Side-chain replacements in a minibinder against a halobacterial DUF7344 protein

The starting design is a 65-residue minibinder whose two helices lie against a DUF7344 domain-containing protein from Halobacteria. It covers an arginine-rich surface formed by target helices and a neighbouring loop and strand. All structures here are models, and the effect of each change on binding is computed rather than measured.

Target sequence: MTIHPDRPTVVSDRSRLGNDGGIGRRPPSRETIRQAVDSDRRREVIRCVLVADGPVPLRTLVGRLADAEHDPTVGTTIHRLRQRIHTSLCRTHLPLLEDHDIVTWDRARSLVGPAANCGAFESVLEIDSLERPISARLE

Starting binder sequence: SYSIEELNEMMEILNKRIREVLDRIEELEKKGENLEEVKRLSKEYLILYDALDRVLREYLRKKAA

Structure prediction before any mutation:
């Protein structure tokens, strides 16, 4: 075993151990996971970023969400829906995902990419229909 | 023709304007008035986002070269 001299030494006991090697992000809590996936739009953003394994243009996300949500028998035009989705991504969804290190958001280039916690959602999104709250599972 | 630095600056300007346009649209919609201004801004949004798409594609192409 080789000791890395350039690694900061944490002198705190292990009960407060953050996984603080390098960039250091704690895993998302169960509540954070539930909050993040409690929106169809946020689920699709995370899925797109995971599948791409790299930056996704915001325009692509807006287009995919609009196509999925648009009902041509309703009076709202696809253009209006795209605008509403774009606004909600910028004001609500991307800031939430960014704050929890799930995605990165390059505002200058309008690119959305994976952040440190994005990978934690791979299993959640693949089996989210089977993953229920503990109370539901005990029933 | 455009350098990577110039393309970055163009993207920043376009994204700033896009956000201003979207914010103004939302403001007008909350008031429930001025539908003609919303339509004009909506058209501007589409033009800006198409321009941003072209600039971003050129940036990515030049970065890959």

At one end of the interface, binder Asn8, Met11 and Tyr59 gather around the target's loop residue Arg109, while binder Asn15 hydrogen-bonds to target Ser110 and the backbone of Ala108. In the middle, binder Leu22 and Tyr45 rest against target Gln83 and His86, and binder Ser42 hydrogen-bonds to that glutamine. Salt bridges flank this centre, joining binder Asp23 and Glu26 to target Arg91, binder Glu29 to target Arg80, and binder Asp50 to target Arg59.

1. The replacement p.Met11Trp is predicted to impair binding severely relative to the starting design. Met11, in the binder's first helix, lies against target Arg109, whereas the tryptophan mutant cannot be placed on the target with confidence. A plausible reading is that flexible methionine adapts to the space beside the loop and a rigid indole does not. Methionine is retained.

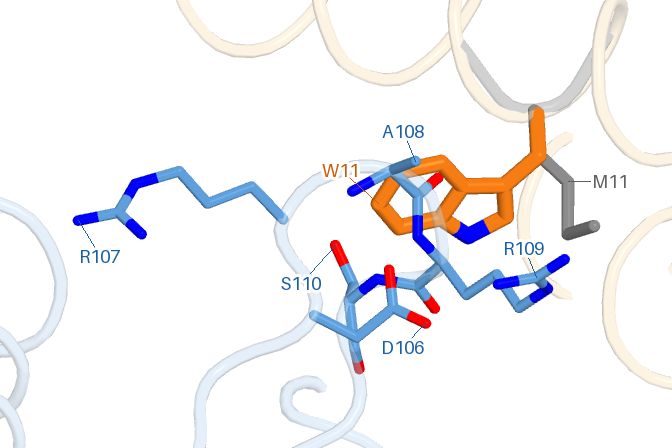
The p.Met11Trp mutant overlaid on the earlier design's pose, with the old side chain in gray, the new one in orange and target residues Asp106 to Ser110 in blue. These views use one predicted model apiece and draw its polar contacts as dashes; the description keeps to bonds found in a majority of the models.

2. With p.Met11Ile/p.Arg19Asp/p.Tyr49Asp, predicted affinity is far lower than that of the starting design. In the unchanged binder, Met11 contacts target Arg109, Arg19 sits near the like charge of target Arg107, and Tyr49 lies along target Arg59 and hydrogen-bonds to its backbone. The mutant has no reliable modelled position, and the loss cannot be assigned to any one replacement. Adding negative charge does not guarantee a gain, even opposite so many arginines. None of the three is kept.

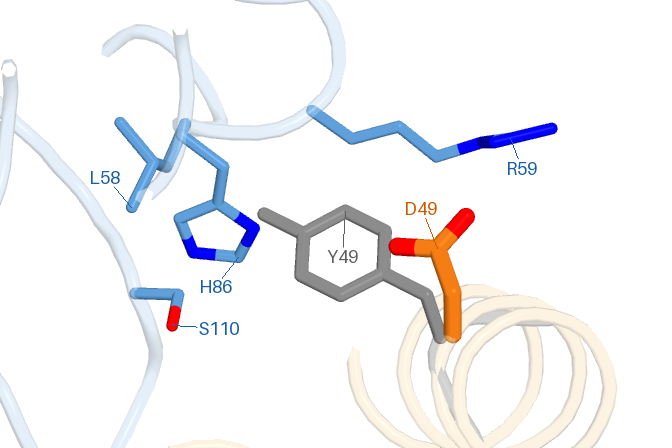
The p.Tyr49Asp replacement overlaid on the earlier design's pose, with target Leu58, Arg59, His86 and Ser110.

3. The mutant p.Val38Glu is predicted to improve binding over the starting design. Val38, in the second helix, has no persistent contact with the target, but the longer, negatively charged glutamate forms a salt bridge to target Arg80. Binder Glu29 also gains a bridge to target Arg84. The benefit probably comes from better charge pairing along this basic helix, and the mutant becomes the best design so far.

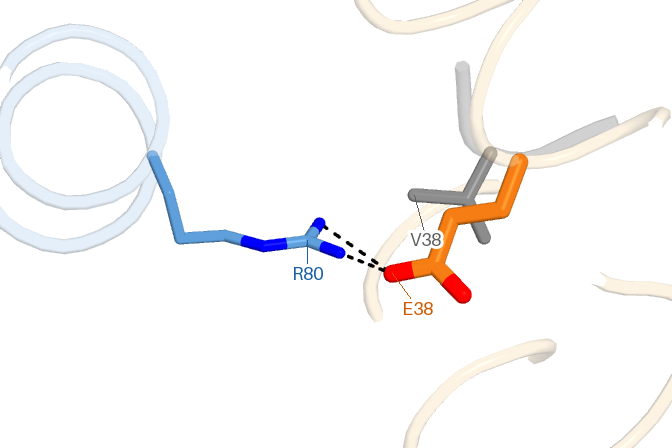
The p.Val38Glu replacement beside target Arg80.

4. Against that design, p.Leu22Phe is computed to be highly unfavorable. Leu22 projects from the first helix onto target Gln83 and His86, and with phenylalanine there the model finds no dependable binding arrangement. Both side chains are hydrophobic, so size and shape are the likelier problem: the ring may crowd a closely fitted centre. Leucine stays.

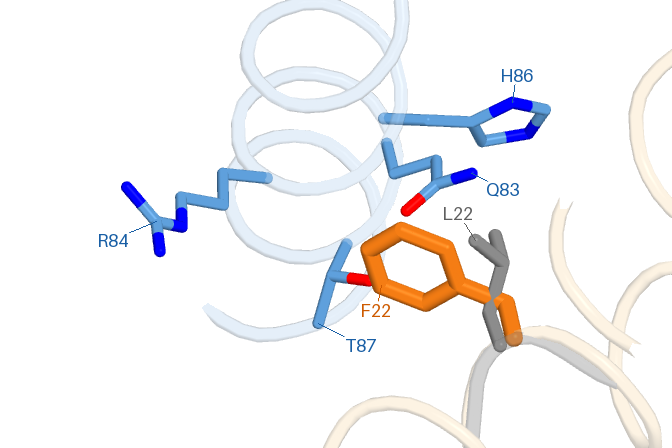
The p.Leu22Phe mutant superimposed on the earlier design's pose, with target Gln83, Arg84, His86 and Thr87.

5. Predicted binding is much weaker for p.Tyr45Leu than for the best design so far. From the second helix, Tyr45 rests on target Gln83 and His86 and hydrogen-bonds to the histidine. How the mutant would sit is uncertain. Leucine offers neither a flat aromatic face nor a hydroxyl, and either omission could account for the result, so tyrosine remains.

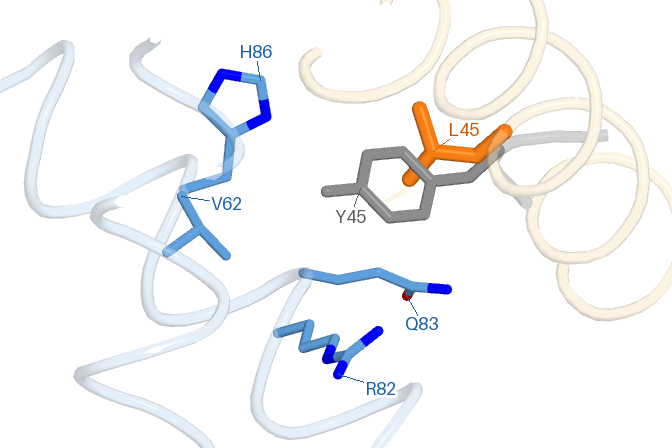
The p.Tyr45Leu replacement among target Val62, Arg82, Gln83 and His86.

6. For p.Leu52His, predicted affinity is much higher. Leu52, in the second helix, only grazes target Ser110, whereas histidine settles against target Arg109. Elsewhere, binder Asn15 gains a hydrogen bond to the backbone of target Arg107, and binder Tyr49 loses its contact with target Val62. A compact, polar ring seems to suit this polar loop better than an aliphatic side chain does. His52 joins Glu38 in the best design so far.

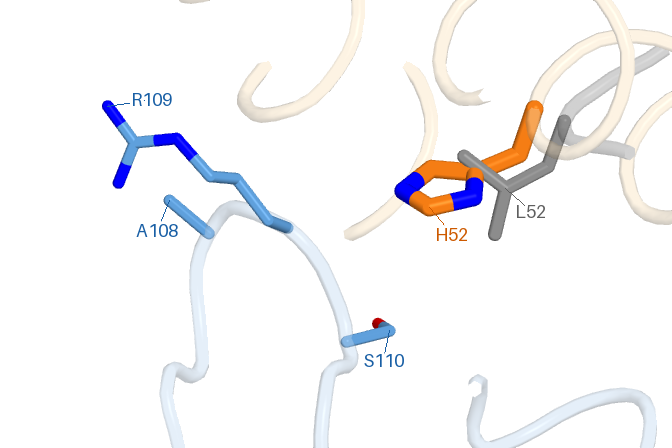
The p.Leu52His replacement next to target Ala108, Arg109 and Ser110.

7. The combination p.Glu26Leu/p.Ser42Trp/p.Tyr45Phe is predicted to impair binding greatly. It removes the groups through which binder Glu26 pairs with target Arg91, binder Ser42 bonds to target Gln83, and binder Tyr45 bonds to target His86. No trustworthy complex emerges for the mutant. The missing polar groups and the bulk of tryptophan may both contribute, but their effects are not separated here, and the set is discarded.

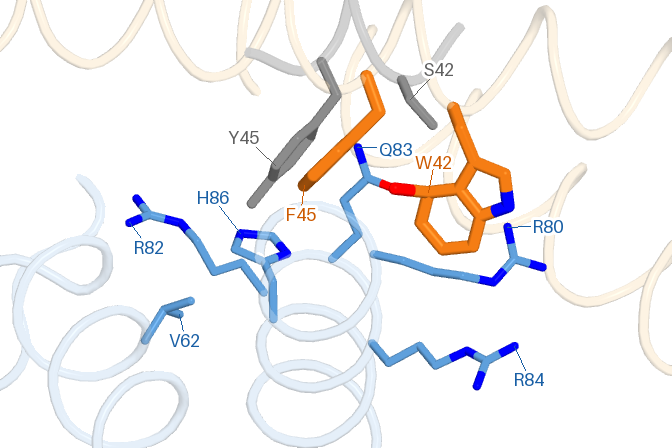
The p.Ser42Trp/p.Tyr45Phe replacements with target Val62, Arg80, Arg82, Gln83, Arg84 and His86.

8. The replacement p.Glu38Val, which restores the starting residue, is computed to be unfavorable. In the best design so far, Glu38 makes only marginal contact with target Arg80, and valine makes no lasting contact at all. Binder Glu12 comes to rest on target Ala108 without making up the difference. Glutamate is thus preferred even without a close salt bridge, perhaps because opposite charges attract over a distance, and it is kept.

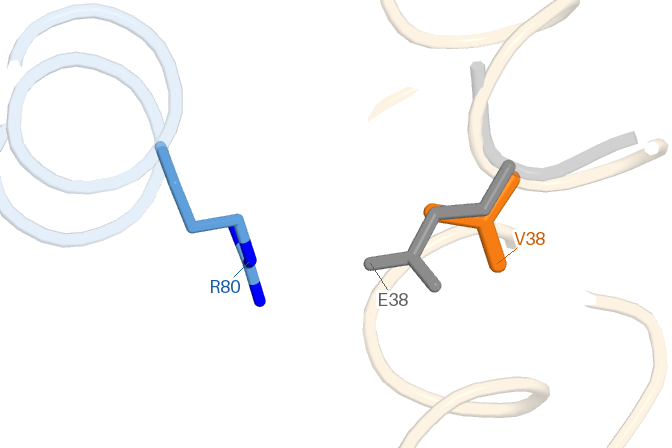
The p.Glu38Val replacement and target Arg80.

9. With p.His52Tyr, predicted binding is far weaker. His52 lies against target Arg109, while tyrosine hydrogen-bonds to that residue's backbone and leans on target Ser110. These new contacts come with losses, as binder Asn15 gives up its hydrogen bond to Ser110 and binder Asp50 its salt bridge to target Arg59. The longer side chain appears to gain local contacts by disturbing its neighbours. Histidine is retained.

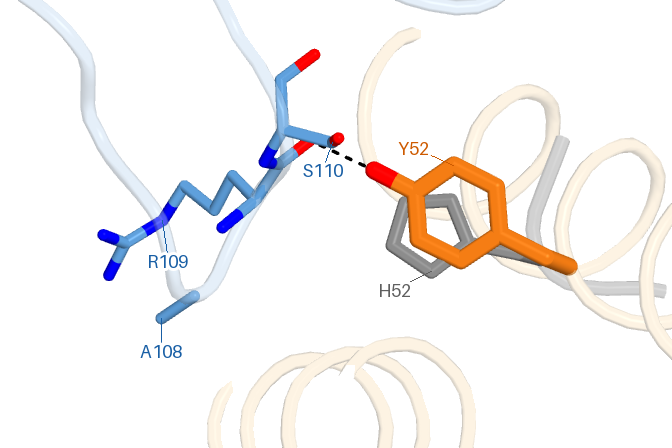
The p.His52Tyr replacement alongside target Ala108, Arg109 and Ser110.

10. On its own, p.Glu26Leu gives a lower predicted affinity than the best design so far. The salt bridge from this first-helix position to target Arg91 gives way to glancing contact with target Thr87 and Arg91, suggesting that leucine buries too little surface to repay the lost charge. The penalty is smaller than in mutant 7, which implicates one or both of the other replacements made there. Glu26 stays.

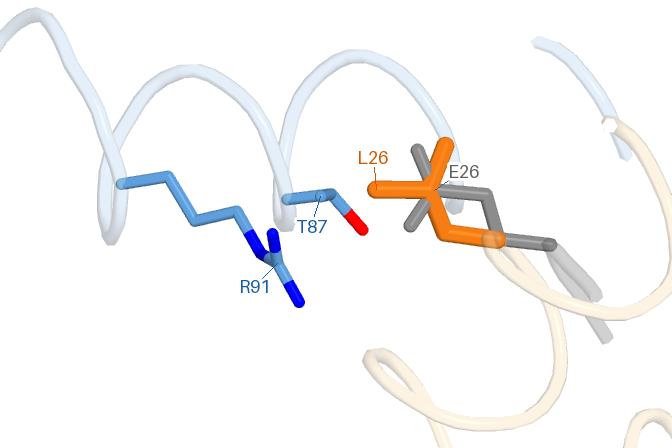
The p.Glu26Leu replacement near target Thr87 and Arg91.

11. The mutant p.Leu35Pro/p.Ser42Asn/p.Asp50Phe is computed to be strongly unfavorable. All three positions belong to the second helix. Neither leucine nor proline at position 35 engages the target steadily, and Asn42 preserves the hydrogen bond that serine makes to target Gln83. Phe50 lies against target Arg59 in place of a salt bridge, and binder Glu12 gains contact with target Ala108. The lost charge pair, a larger residue at 42 or proline's constraint on the backbone could each be responsible. None is carried forward.

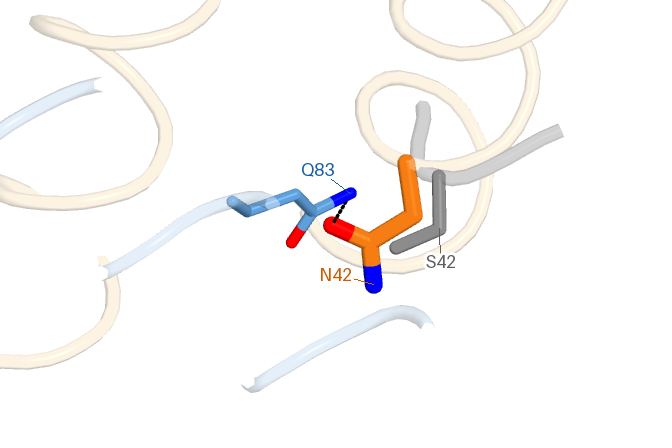
The p.Ser42Asn replacement with target Gln83.

12. Predicted affinity is far lower for p.Asn8Trp/p.Met11Phe/p.Asp50Trp. Before the change, binder Asn8 hydrogen-bonds to target Arg109, binder Met11 lies against the same arginine, and binder Asp50 pairs with target Arg59. Afterwards, the binder's placement is too uncertain to describe. Aromatic rings can stack on arginine, but these may be too bulky or may cost needed polar contacts. Their individual shares are unknown, and the best design so far is unchanged.

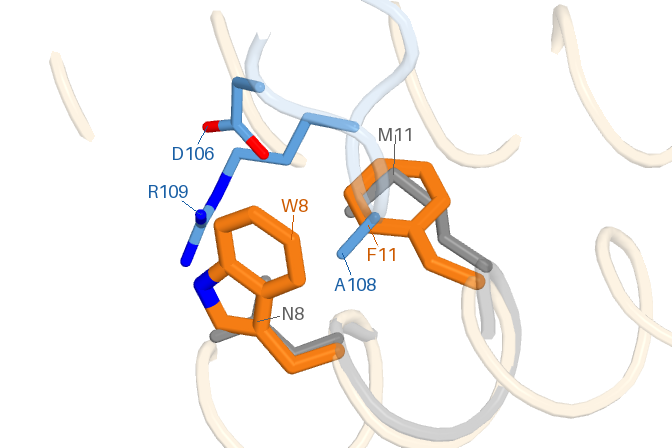
The p.Asn8Trp/p.Met11Phe replacements overlaid on the earlier design's pose, with target Asp106, Ala108 and Arg109.

13. The replacement p.Glu29Trp is predicted to impair binding. Glu29, late in the first helix, forms salt bridges with target Arg80 and Arg84, both of which tryptophan merely brushes. Binder Glu12 again picks up contact with target Ala108. A carboxylate evidently matches these arginines better than a large neutral ring, most likely through its charge, and glutamate is kept.

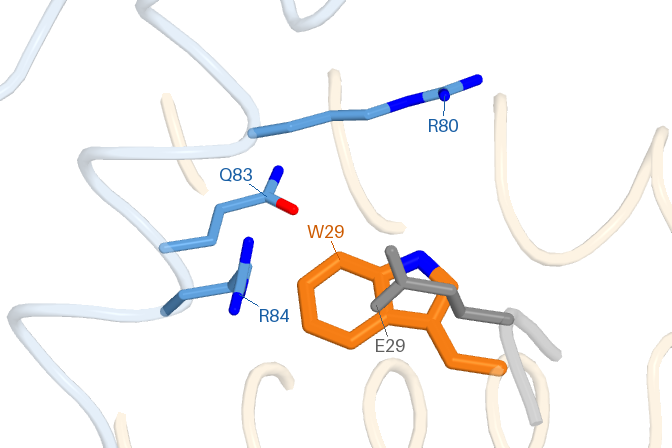
The p.Glu29Trp replacement beside target Arg80, Gln83 and Arg84.

14. For p.Ser42Thr, predicted binding is much weaker. Ser42 hydrogen-bonds to target Gln83, but threonine bonds to target Arg80 instead, and binder Glu38 now lies against that arginine too. The added methyl group may steer the hydroxyl away from its former partner in a confined space, although the contacts do not fully explain so large an effect. Serine remains.

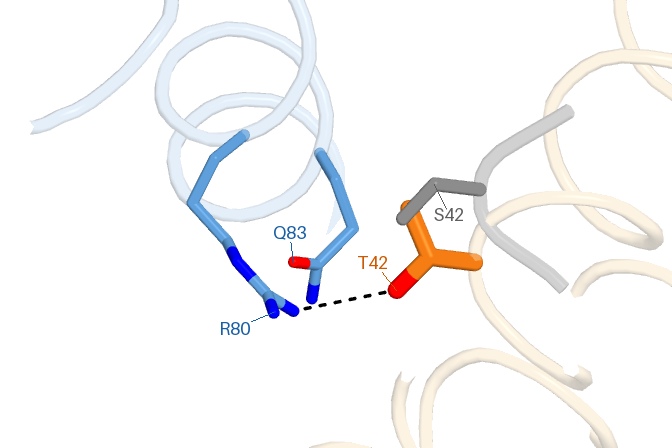
The p.Ser42Thr replacement with target Arg80 and Gln83.

15. The mutant p.Arg57Lys leaves predicted affinity essentially unchanged. Neither side chain at this position, late in the second helix, holds a stable contact with the target, and both carry a positive charge. That would explain the indifference, and the best design so far keeps its arginine.

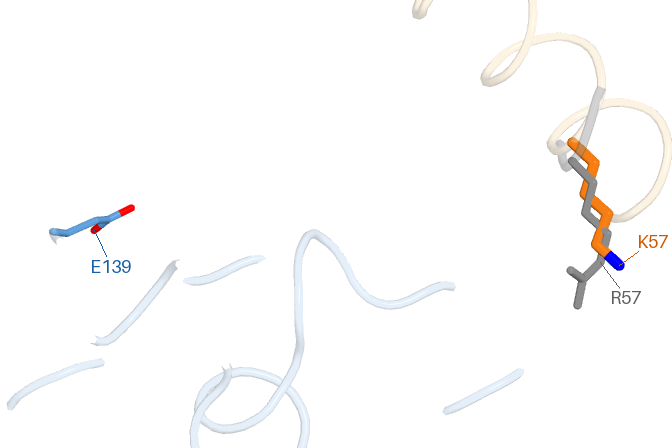
The p.Arg57Lys replacement shown with target Glu139.

16. The combination p.Glu12Ala/p.Arg19Met/p.Tyr49Ala is predicted to improve binding. In the first helix, position 12 only skims target Ala108 before and after, while Met19 rests on target Cys90 where arginine has no regular partner. In the second helix, Ala49 loses tyrosine's side-chain contacts with target Arg59 but keeps the hydrogen bond made by its own backbone. Binder Glu26 also loses its salt bridge to target Arg91. Exchanging a positive charge for a nonpolar contact at position 19 is a plausible source of the gain, but no mutant isolates it. All three replacements are carried forward.

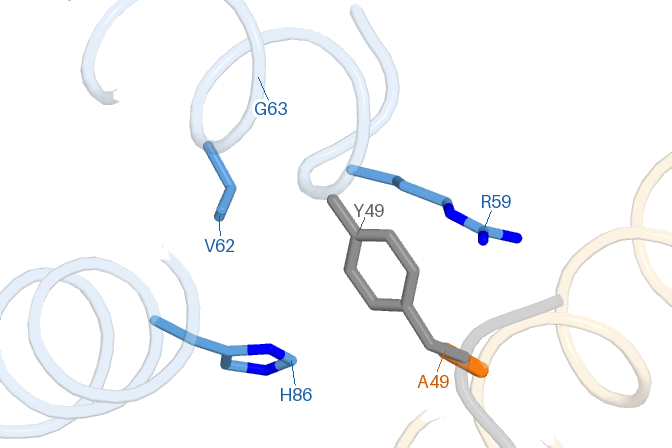
The p.Tyr49Ala replacement among target Arg59, Val62, Gly63 and His86.

The best design overall is mutant 16, which differs from the start by p.Glu12Ala/p.Arg19Met/p.Val38Glu/p.Tyr49Ala/p.Leu52His. Its predicted binding is far stronger than that of the starting design, and its interface is modelled with confidence.

Final binder sequence: SYSIEELNEMMAILNKRIMEVLDRIEELEKKGENLEEEKRLSKEYLILADAHDRVLREYLRKKAA

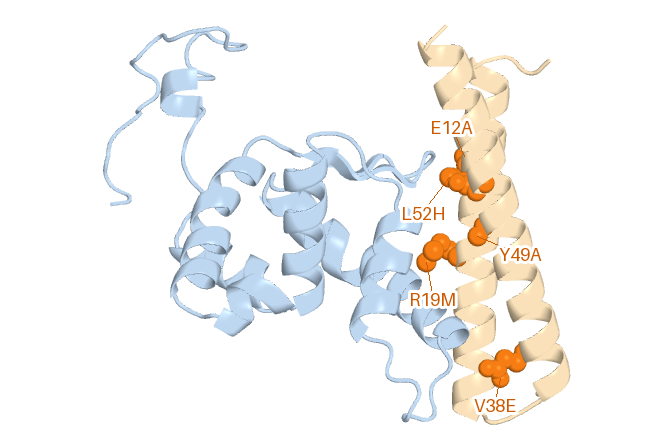
The whole final complex, with the target in pale blue, the binder in pale orange and the side chains that differ from the start as orange spheres.

At the centre of the interface, the predictions favor a close fit to target Gln83 and His86, supplied by leucine at binder position 22, serine at 42 and tyrosine at 45. At the target loop, they favor flexible methionine at binder position 11 and compact histidine at 52. Both lie against target Arg109, and in the final model the histidine also hydrogen-bonds to the backbone of target Ala108. Binder Asn8, Asn15, Leu56 and Tyr59 complete this patch, although none is tested alone.

Around these contacts, the predictions favor acidic side chains placed near target arginines. Glutamate is preferred at binder positions 29 and 38, and also at 26, although its salt bridge is absent from the final model. Binder Asp23 and Asp50 remain paired with target Arg91 and Arg59, respectively. Methionine at 19 with alanines at 12 and 49 is favored as a set. The changes to avoid are larger side chains at 11, 22 and 42, tyrosine at 52, leucine at 45, and hydrophobic replacements for the acids that face the target's arginines.